# Substitutions in a minibinder against a SpoIIAA-like protein

The target is a SpoIIAA-like protein from Bacillota.

Target sequence: MLISNPKGLYTINYDPVKKLVKEAPVGLWTKEDYAEYHSQFENKIGPALGNQPWAICSDLRKYKVSDLGEIMAKHTDWLANNNLKYGAVIVDSAIVKMQINRAISSKFEQQAFLTEEEADVWLKSKGF

Starting binder sequence: SKWLEKQVKKAEKFYKKLDRLVKKNGDEVLEVVSLDELDSALVAIYQILTSEEGNSEKLKKYKKFAFKVLDKLEKQFGKFEDVREVVEELRKYQ

A model of the two together, with the target as the first chain:
Amino acid sequence: MLISNPKGLYTINYDPVKKLVKEAPVGLWTKEDYAEYHSQFENKIGPALGNQPWAICSDLRKYKVSDLGEIMAKHTDWLANNNLKYGAVIVDSAIVKMQINRAISSKFEQQAFLTEEEADVWLKSKGF
Amino acid sequence: SKWLEKQVKKAEKFYKKLDRLVKKNGDEVLEVVSLDELDSALVAIYQILTSEEGNSEKLKKYKKFAFKVLDKLEKQFGKFEDVREVVEELRKYQ
């Protein structure tokens, strides 16, 4: 299942065999952009997953992070409440990698990588 | 700017702390420096080195000092892979 945004702000690809979502957000988002992105999880990804455990790989190398407040918290809560087990994050900065890897997630295991290949290896080692 | 001077002060405080701890503990400062302090120092160095103020003499002195702090930090913590990766990234701003 491939989901794309008309504005070119992201791609989301769900592999139903692996139970793996690969996403690539791009650019700087408004709150409205993030809400539309989140709706794809509630309306399409969630129903396709059912109650099965799954993993996500987020390629953030072209994404510009900003604090979008409650909609970001809503998305994080949704992931935690919908059986996400592992989150791999691809970044292009060793500082950002270090910051992510030192943060503790109580709801699912998360790890940052500088390359997609490293993220793929890690996810495969976890059964995804 | 005030922001840049704040980052320089953070890097300077960390550098002075490392000097004292090395004198007291030798090369075993890893047990007495928190990861939070280490991370904050690396971020401060990053902010100095990526400053958009151009090539003023003051900015050049701040960047030279930031590399001095980076050298000491690499000496004490360069055994950790994540620190080496950050150091390699920061040296590209020379």

All structures and binding outcomes here come from computational prediction, and none is measured.

## Binder contacts with target Ser93, Lys97 and Arg102

The first variant combines p.Val43Ile, p.Glu85Asp and p.Glu89Thr in the binder. Val43, in helix 3, grazes target Ile95 and Gln99. In helix 5, Glu85 forms a salt bridge with target Lys97, and Glu89 hydrogen-bonds to target Ser93 and the Ala94 backbone. Modeling suggests that the variant loosens binding greatly relative to the parent sequence, the best design so far, which is kept. No reliable complex emerges, but the shorter side chains at 85 and 89 may fall short of their partners.

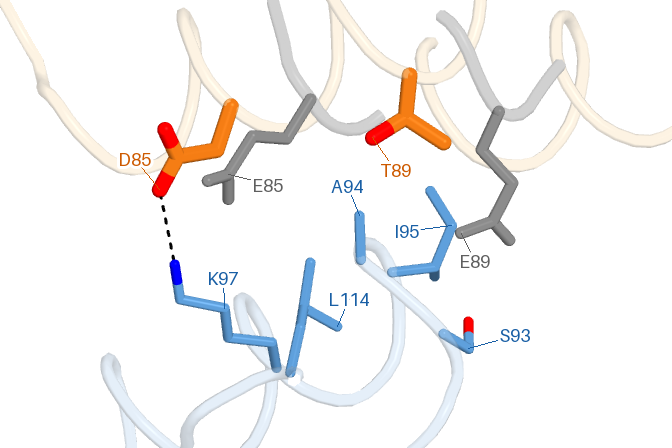
The substitutions p.Glu89Thr and p.Glu85Asp appear near target Ser93, Ala94 and Lys97, with old side chains gray, new ones orange and target residues blue. Each close-up shows one of several predicted models, with close polar atoms joined by dashes; the text goes by what most predictions agree on, which may be fewer bonds.

The pair p.Leu35Trp and p.Glu85Tyr replaces a light helix 3 contact with target Arg102 and the bridge to target Lys97. Introducing it is predicted to lower binding, so the parent sequence stays. The binder's placement is uncertain. Tyrosine lacks the charge to pair with lysine, though the bulk of tryptophan could also matter.

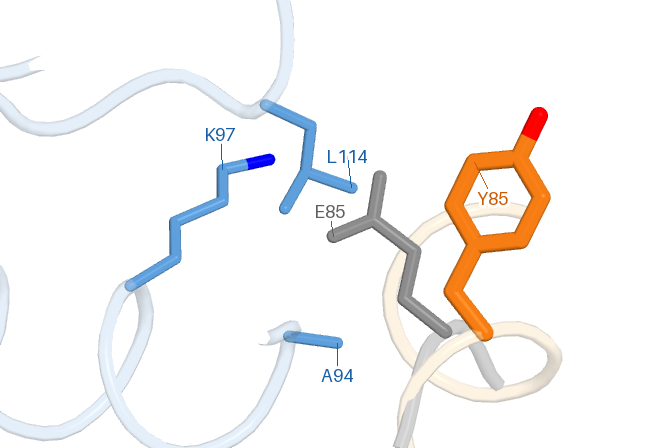
Binder p.Glu85Tyr is shown with target Ala94, Lys97 and Leu114.

The same two contacts are altered by p.Leu35Ala and p.Glu85Asn. The predicted outcome for target engagement is a large loss, and neither is retained. The complex is again poorly defined. Neutral asparagine cannot form the salt bridge, but its effect is inseparable from trimming Leu35.

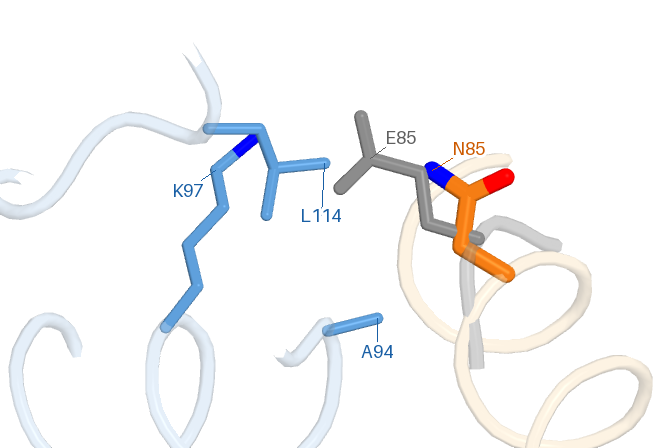
Binder p.Glu85Asn is shown with target Ala94, Lys97 and Leu114.

Three acidic residues change in p.Asp39Glu, p.Asp82Asn and p.Glu89Arg. Asp39 and Asp82 both pair with target Arg102, Asp39 also touches target Met98, and Glu89 meets target Ser93 and Ala94. Predicted affinity is far lower than for the parent sequence, which stands. No dependable binding mode results, perhaps because a more positive binder face suits target Lys97 and Arg102 poorly.

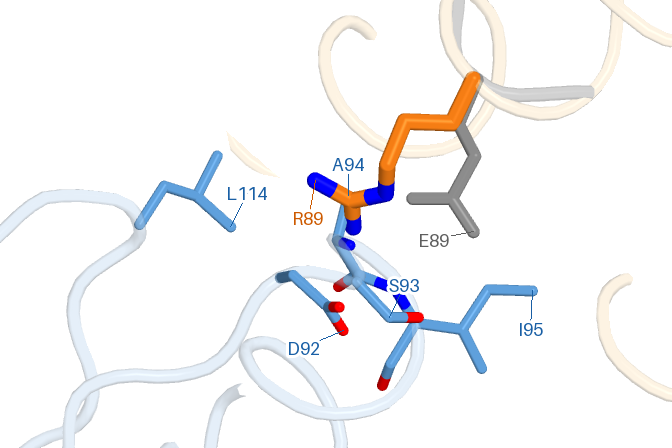
Binder p.Glu89Arg, laid onto the earlier design's pose, is shown with target Asp92, Ser93 and Ala94.

Another variant carries p.Gln7Asn in helix 1, p.Phe80Tyr in a loop and p.Val87Ala in helix 5, where none of the original residues consistently reaches the target. According to the prediction, it binds about as well as the parent sequence, which remains in place. The new residues also make no lasting contact, which probably explains the tolerance.

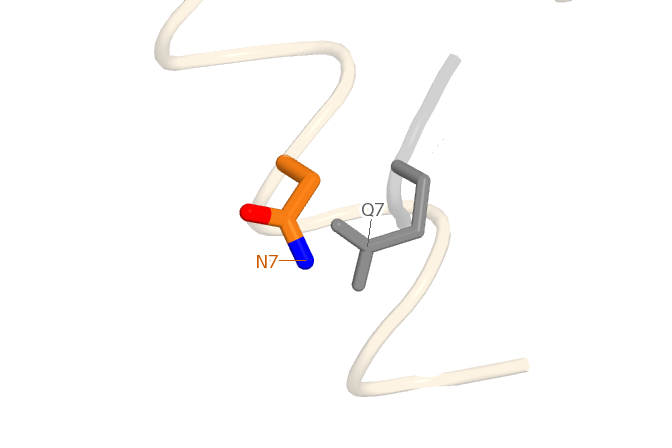
Binder p.Gln7Asn is shown, with no target residue close enough to draw.

## The binder face opposite target Met98 and Arg102

In helix 3, p.Leu35Gln and p.Asp39Leu replace the leucine that brushes target Arg102 and the aspartate that pairs with it beside target Met98. This binder should bind more avidly in the model, and it becomes the parent sequence. Gln35 rests against target Arg102, Leu39 against target Met98 and Gln99, and binder Asp82 now reaches Met98 too. Added nonpolar contact seems to outweigh losing both the Asp39 salt bridge and the Glu89 hydrogen bond to target Ser93.

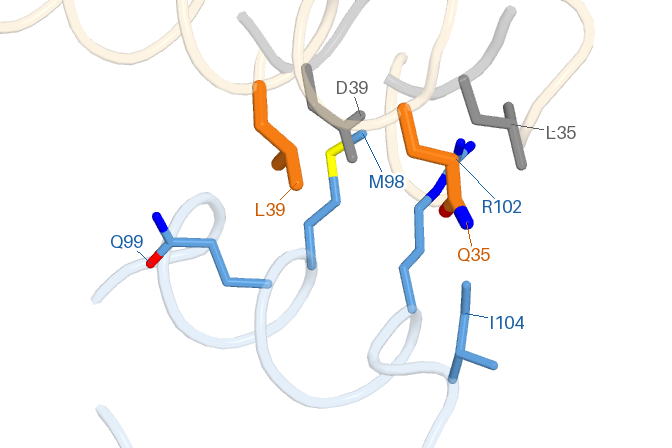
Binder p.Asp39Leu and p.Leu35Gln are shown with target Met98, Gln99 and Arg102.

The substitutions p.Leu38Ala and p.Phe80Arg alter a helix 3 leucine lying against target Met98 and the loop residue that now skims target Arg102. The modeled complex suggests weaker binding, and both are dropped. Ala38 loses the contact, while Arg80 puts a positive charge beside target Arg102. That arginine trades binder Asp82 for Asp36 as its partner, and Glu89 regains its bond to target Ser93. Lost packing and repulsion may both contribute.

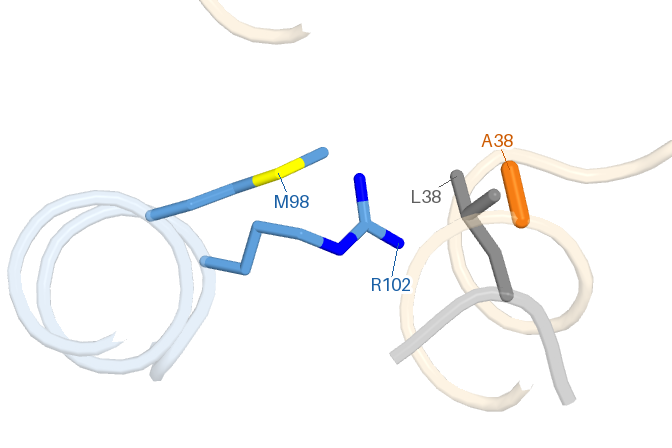
Binder p.Leu38Ala is shown with target Met98 and Arg102.

Next come p.Gln35Leu, p.Val43Met and p.Glu89Phe. Gln35 contacts target Arg102, Val43 lies at the edge of target Ile95 and Gln99, and Glu89 meets target Ser93 and Ala94, hydrogen-bonding to the latter's backbone. Introducing these is expected to raise binding, and all are carried forward. Leu35 keeps the Arg102 contact, Met43 grazes Ile95, and Phe89 covers Ser93 and Ala94 without the hydrogen bond. Binder Leu42 also gains target Ile95. A broader hydrophobic surface is the likely benefit, though no single substitution can be credited.

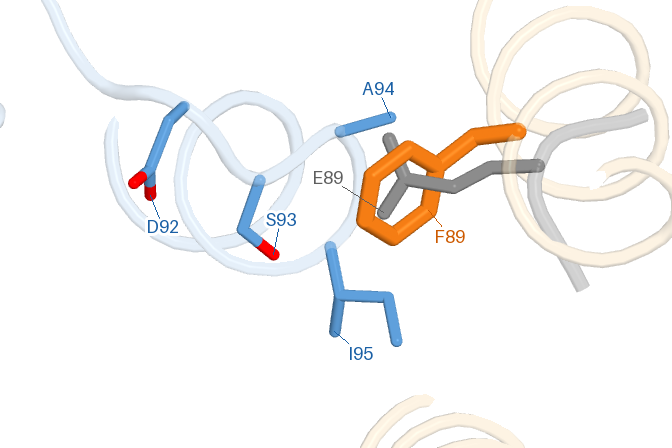
Binder p.Glu89Phe is shown with target Ser93, Ala94 and Ile95.

With p.Leu35Ala and p.Asp82Lys, both changes face target Arg102: Leu35 lies against it, and Asp82 forms a salt bridge with it while touching target Met98. The computed outcome is a large loss of engagement, leaving the parent sequence unchanged. The binder cannot be placed reliably. Charge reversal plausibly turns attraction into repulsion, and alanine offers the arginine little surface.

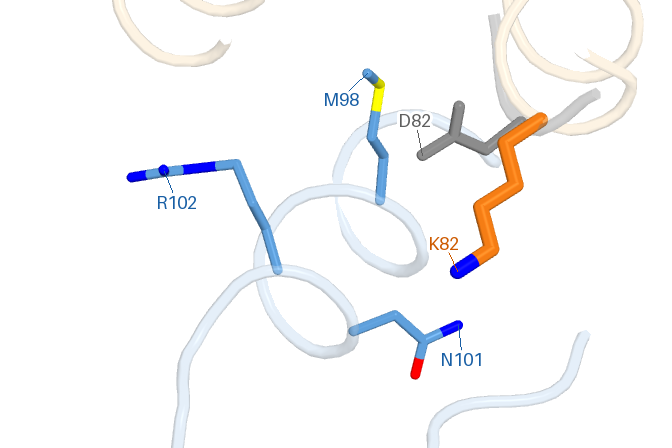
Binder p.Asp82Lys is shown with target Met98, Asn101 and Arg102.

## Binder side chains around target Ala94 and Ile95

One variant joins p.Leu35Gln, p.Tyr46Ala and p.Val86Ile. Leu35 meets target Arg102, Tyr46 in helix 3 meets target Ile95, and Val86 in helix 5 sits among target Ala94, Ile95 and Met98. Modeled affinity is much lower, and the variant is set aside. Its docking is uncertain. Since Gln35 was accommodated earlier, suspicion falls on removing the ring at 46 or crowding position 86.

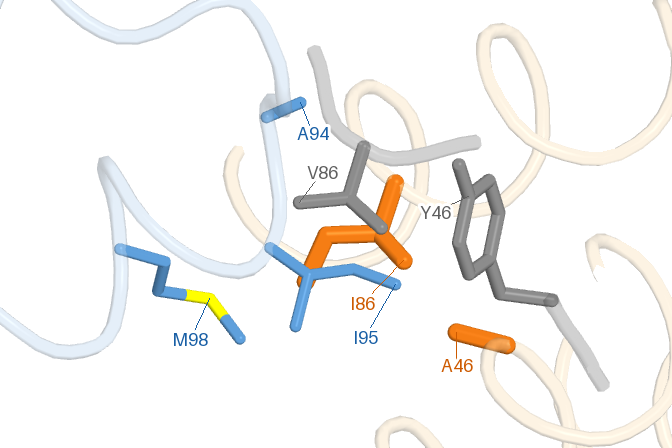
Binder p.Val86Ile and p.Tyr46Ala are shown with target Ala94, Ile95 and Met98.

The substitutions p.Leu39Thr and p.Tyr46Phe change the leucine against target Met98 and Gln99 and the tyrosine against target Ile95. The prediction has this variant binding about as well as the parent sequence, which is kept. Thr39 retains only Gln99, Phe46 still meets Ile95, and binder Leu90 joins it there. The tyrosine hydroxyl appears dispensable, and the contacts gained and lost may balance.

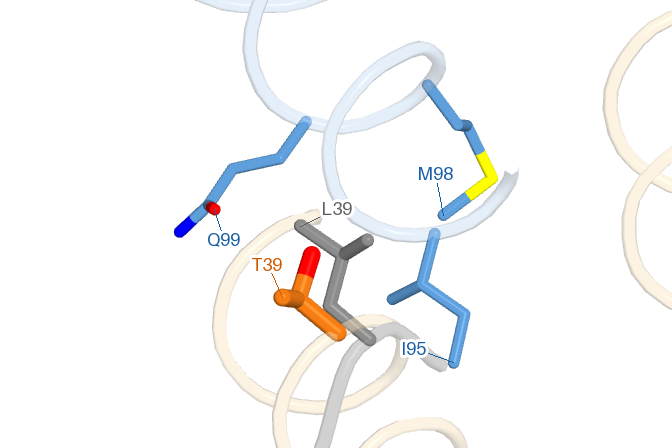
Binder p.Leu39Thr is shown with target Ile95, Met98 and Gln99.

In p.Phe80Tyr with p.Phe89Glu, one replaced ring skims target Arg102 and the other covers target Ser93 and Ala94. This binder is expected to bind less avidly and is not adopted. Tyr80 remains peripheral, while Glu89 keeps both contacts and recovers the Ala94 backbone hydrogen bond. Because Tyr80 was tolerated earlier, position 89 is the likelier cause, suggesting that an aromatic surface is worth more there than the bond.

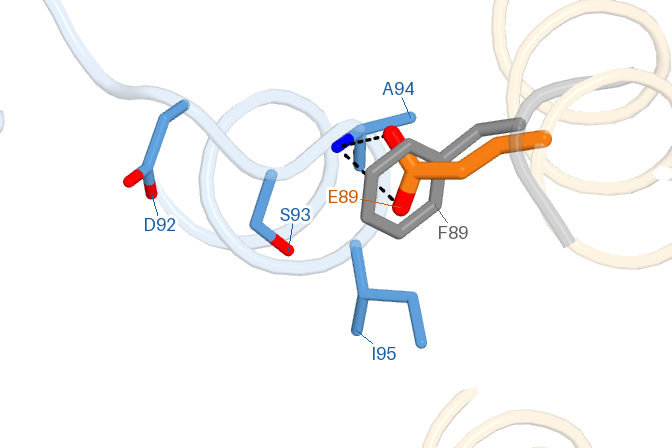
Binder p.Phe89Glu is shown with target Ser93, Ala94 and Ile95.

The set p.Leu39Arg, p.Leu42Ile and p.Glu85Leu spans both contacting helices. Leu39 touches target Met98 and Gln99, Leu42 touches target Ile95 and Met98, and Glu85 pairs with target Lys97 beside Leu114. Modeling suggests greatly loosened binding, so the parent sequence stays. Without a credible complex, the cause could be positive charge near target Arg102, altered branching at 42 or the missing salt bridge.

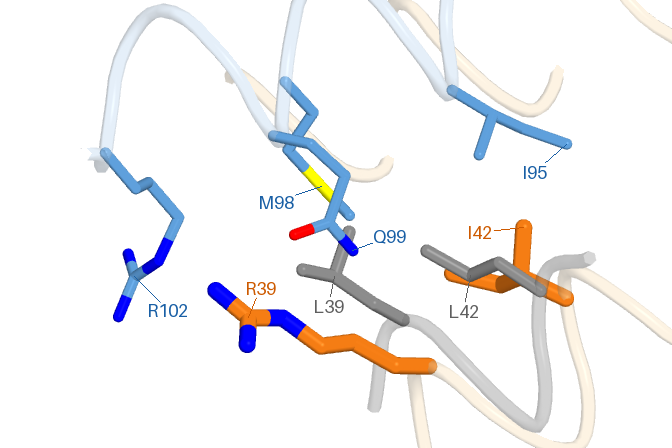
Binder p.Leu39Arg and p.Leu42Ile are shown with target Ile95, Met98, Gln99 and Arg102.

## Binder helix 5 and the preceding loop

The substitutions p.Leu35Gln, p.Val83Leu and p.Phe89Glu affect contacts with target Arg102, Met98 and the Ser93–Ala94 pair, respectively. Introducing them is predicted to lower binding sharply, and the variant is discarded. Gln35 keeps Arg102, but Leu83 no longer holds Met98, Glu89 contacts only Ala94, and binder Leu42 loses target Ile95. Hydrophobic packing appears to thin across the interface.

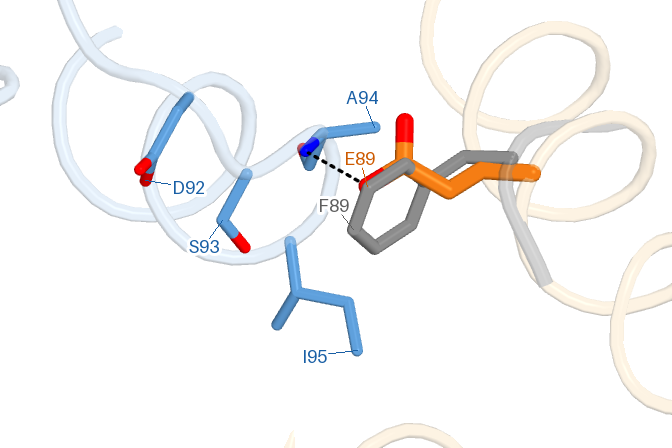
Binder p.Phe89Glu is shown with target Asp92, Ser93, Ala94 and Ile95.

A further variant combines p.Leu39Thr, p.Tyr46Phe and p.Val83Leu. Leu39 touches target Met98 and Gln99, Tyr46 touches target Ile95, and Val83 touches target Met98. The predicted outcome is improved engagement, making this the parent sequence. Thr39 meets Gln99, Phe46 only brushes Ile95, and Leu83 lies against Met98, which binder Asp82 leaves. Binder Leu35 gains target Ala103, and Leu90 gains target Ile95. The first two substitutions were neutral together, so Leu83 appears to make the difference in this background, perhaps by adjusting how the helices seat. Its presence in the preceding variant shows that the benefit is not assured.

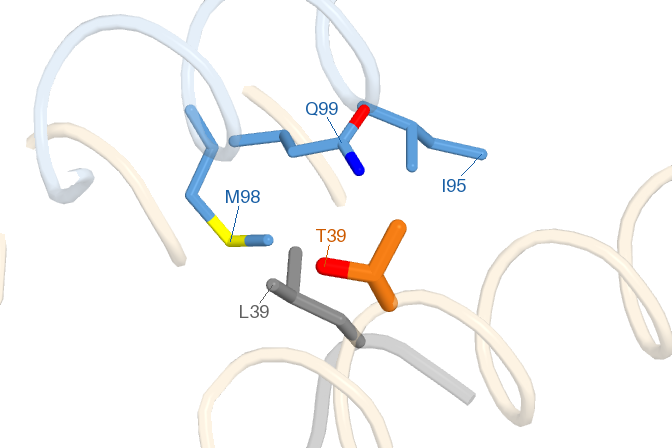
Binder p.Leu39Thr is shown with target Ile95, Met98 and Gln99.

The pair p.Leu83Ala and p.Glu85Ala replaces the leucine against target Met98 and the glutamate bridging to target Lys97. Predicted affinity is far lower, and neither is kept. The model finds no trustworthy arrangement, plausibly because a hydrophobic contact and a charge pair disappear together.

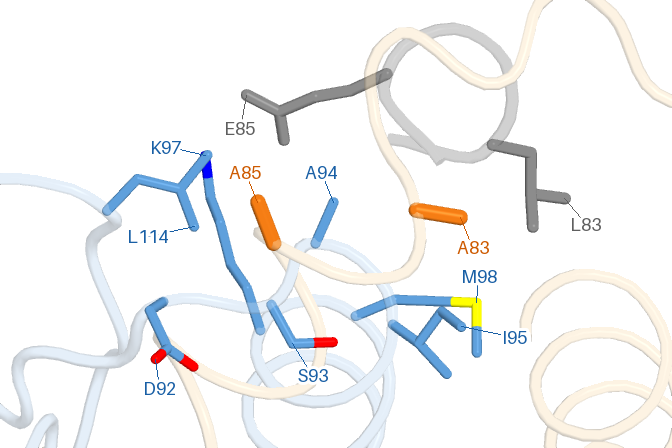
Binder p.Glu85Ala and p.Leu83Ala, laid onto the earlier design's pose, are shown with target Lys97, Met98 and Leu114.

The substitutions p.Tyr15Phe and p.Phe80Tyr change a helix 1 residue with no lasting target contact and the loop residue skimming target Arg102. According to the prediction, this variant binds better, and both are retained. Phe15 still makes no contact and Tyr80 remains marginal, while binder Asp82 replaces Leu83 against target Met98. These contacts do not explain the gain.

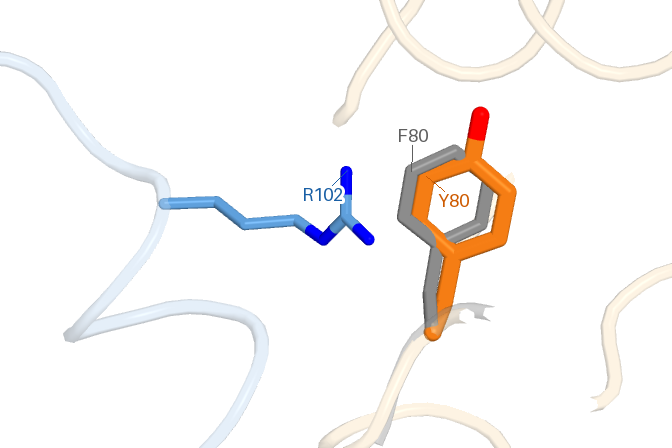
Binder p.Phe80Tyr is shown with target Arg102.

## The assembled interface

That last variant is the best overall, with a confidently modeled interface and far better predicted binding than the starting design. It carries p.Tyr15Phe, p.Asp39Thr, p.Val43Met, p.Tyr46Phe, p.Phe80Tyr, p.Val83Leu and p.Glu89Phe.

Final binder sequence: SKWLEKQVKKAEKFFKKLDRLVKKNGDEVLEVVSLDELTSALMAIFQILTSEEGNSEKLKKYKKFAFKVLDKLEKQFGKYEDLREVVEFLRKYQ

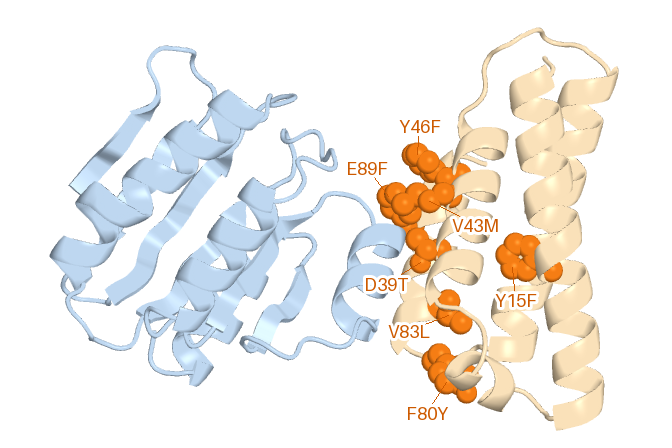
The final complex shows the target in pale blue and the binder in pale orange, with side chains that differ from the start as orange spheres.

The predictions favor hydrophobic side chains around target Ala94, Ile95 and Met98, supplied by binder Leu38, Leu42, Met43, Val86 and Leu90. They also favor an aromatic ring at binder position 89 over target Ser93 and Ala94, and Leu35 along target Gln99, Arg102 and Ala103. Binder position 39 accepts uncharged leucine or threonine, position 46 accepts either tyrosine or phenylalanine, and leucine at 83 helps alongside Thr39 and Phe46.

Two acidic binder residues flank this core: Asp82 pairs with target Arg102, and Glu85 with target Lys97. Every variant replacing either has weaker predicted binding, even with aspartate at 85, although each also carries other substitutions. With the same caveat, the predictions favor keeping both salt bridges, avoiding positive charge at binder positions 39, 80, 82 and 89, and not trimming positions 35, 38, 46 or 83 to alanine.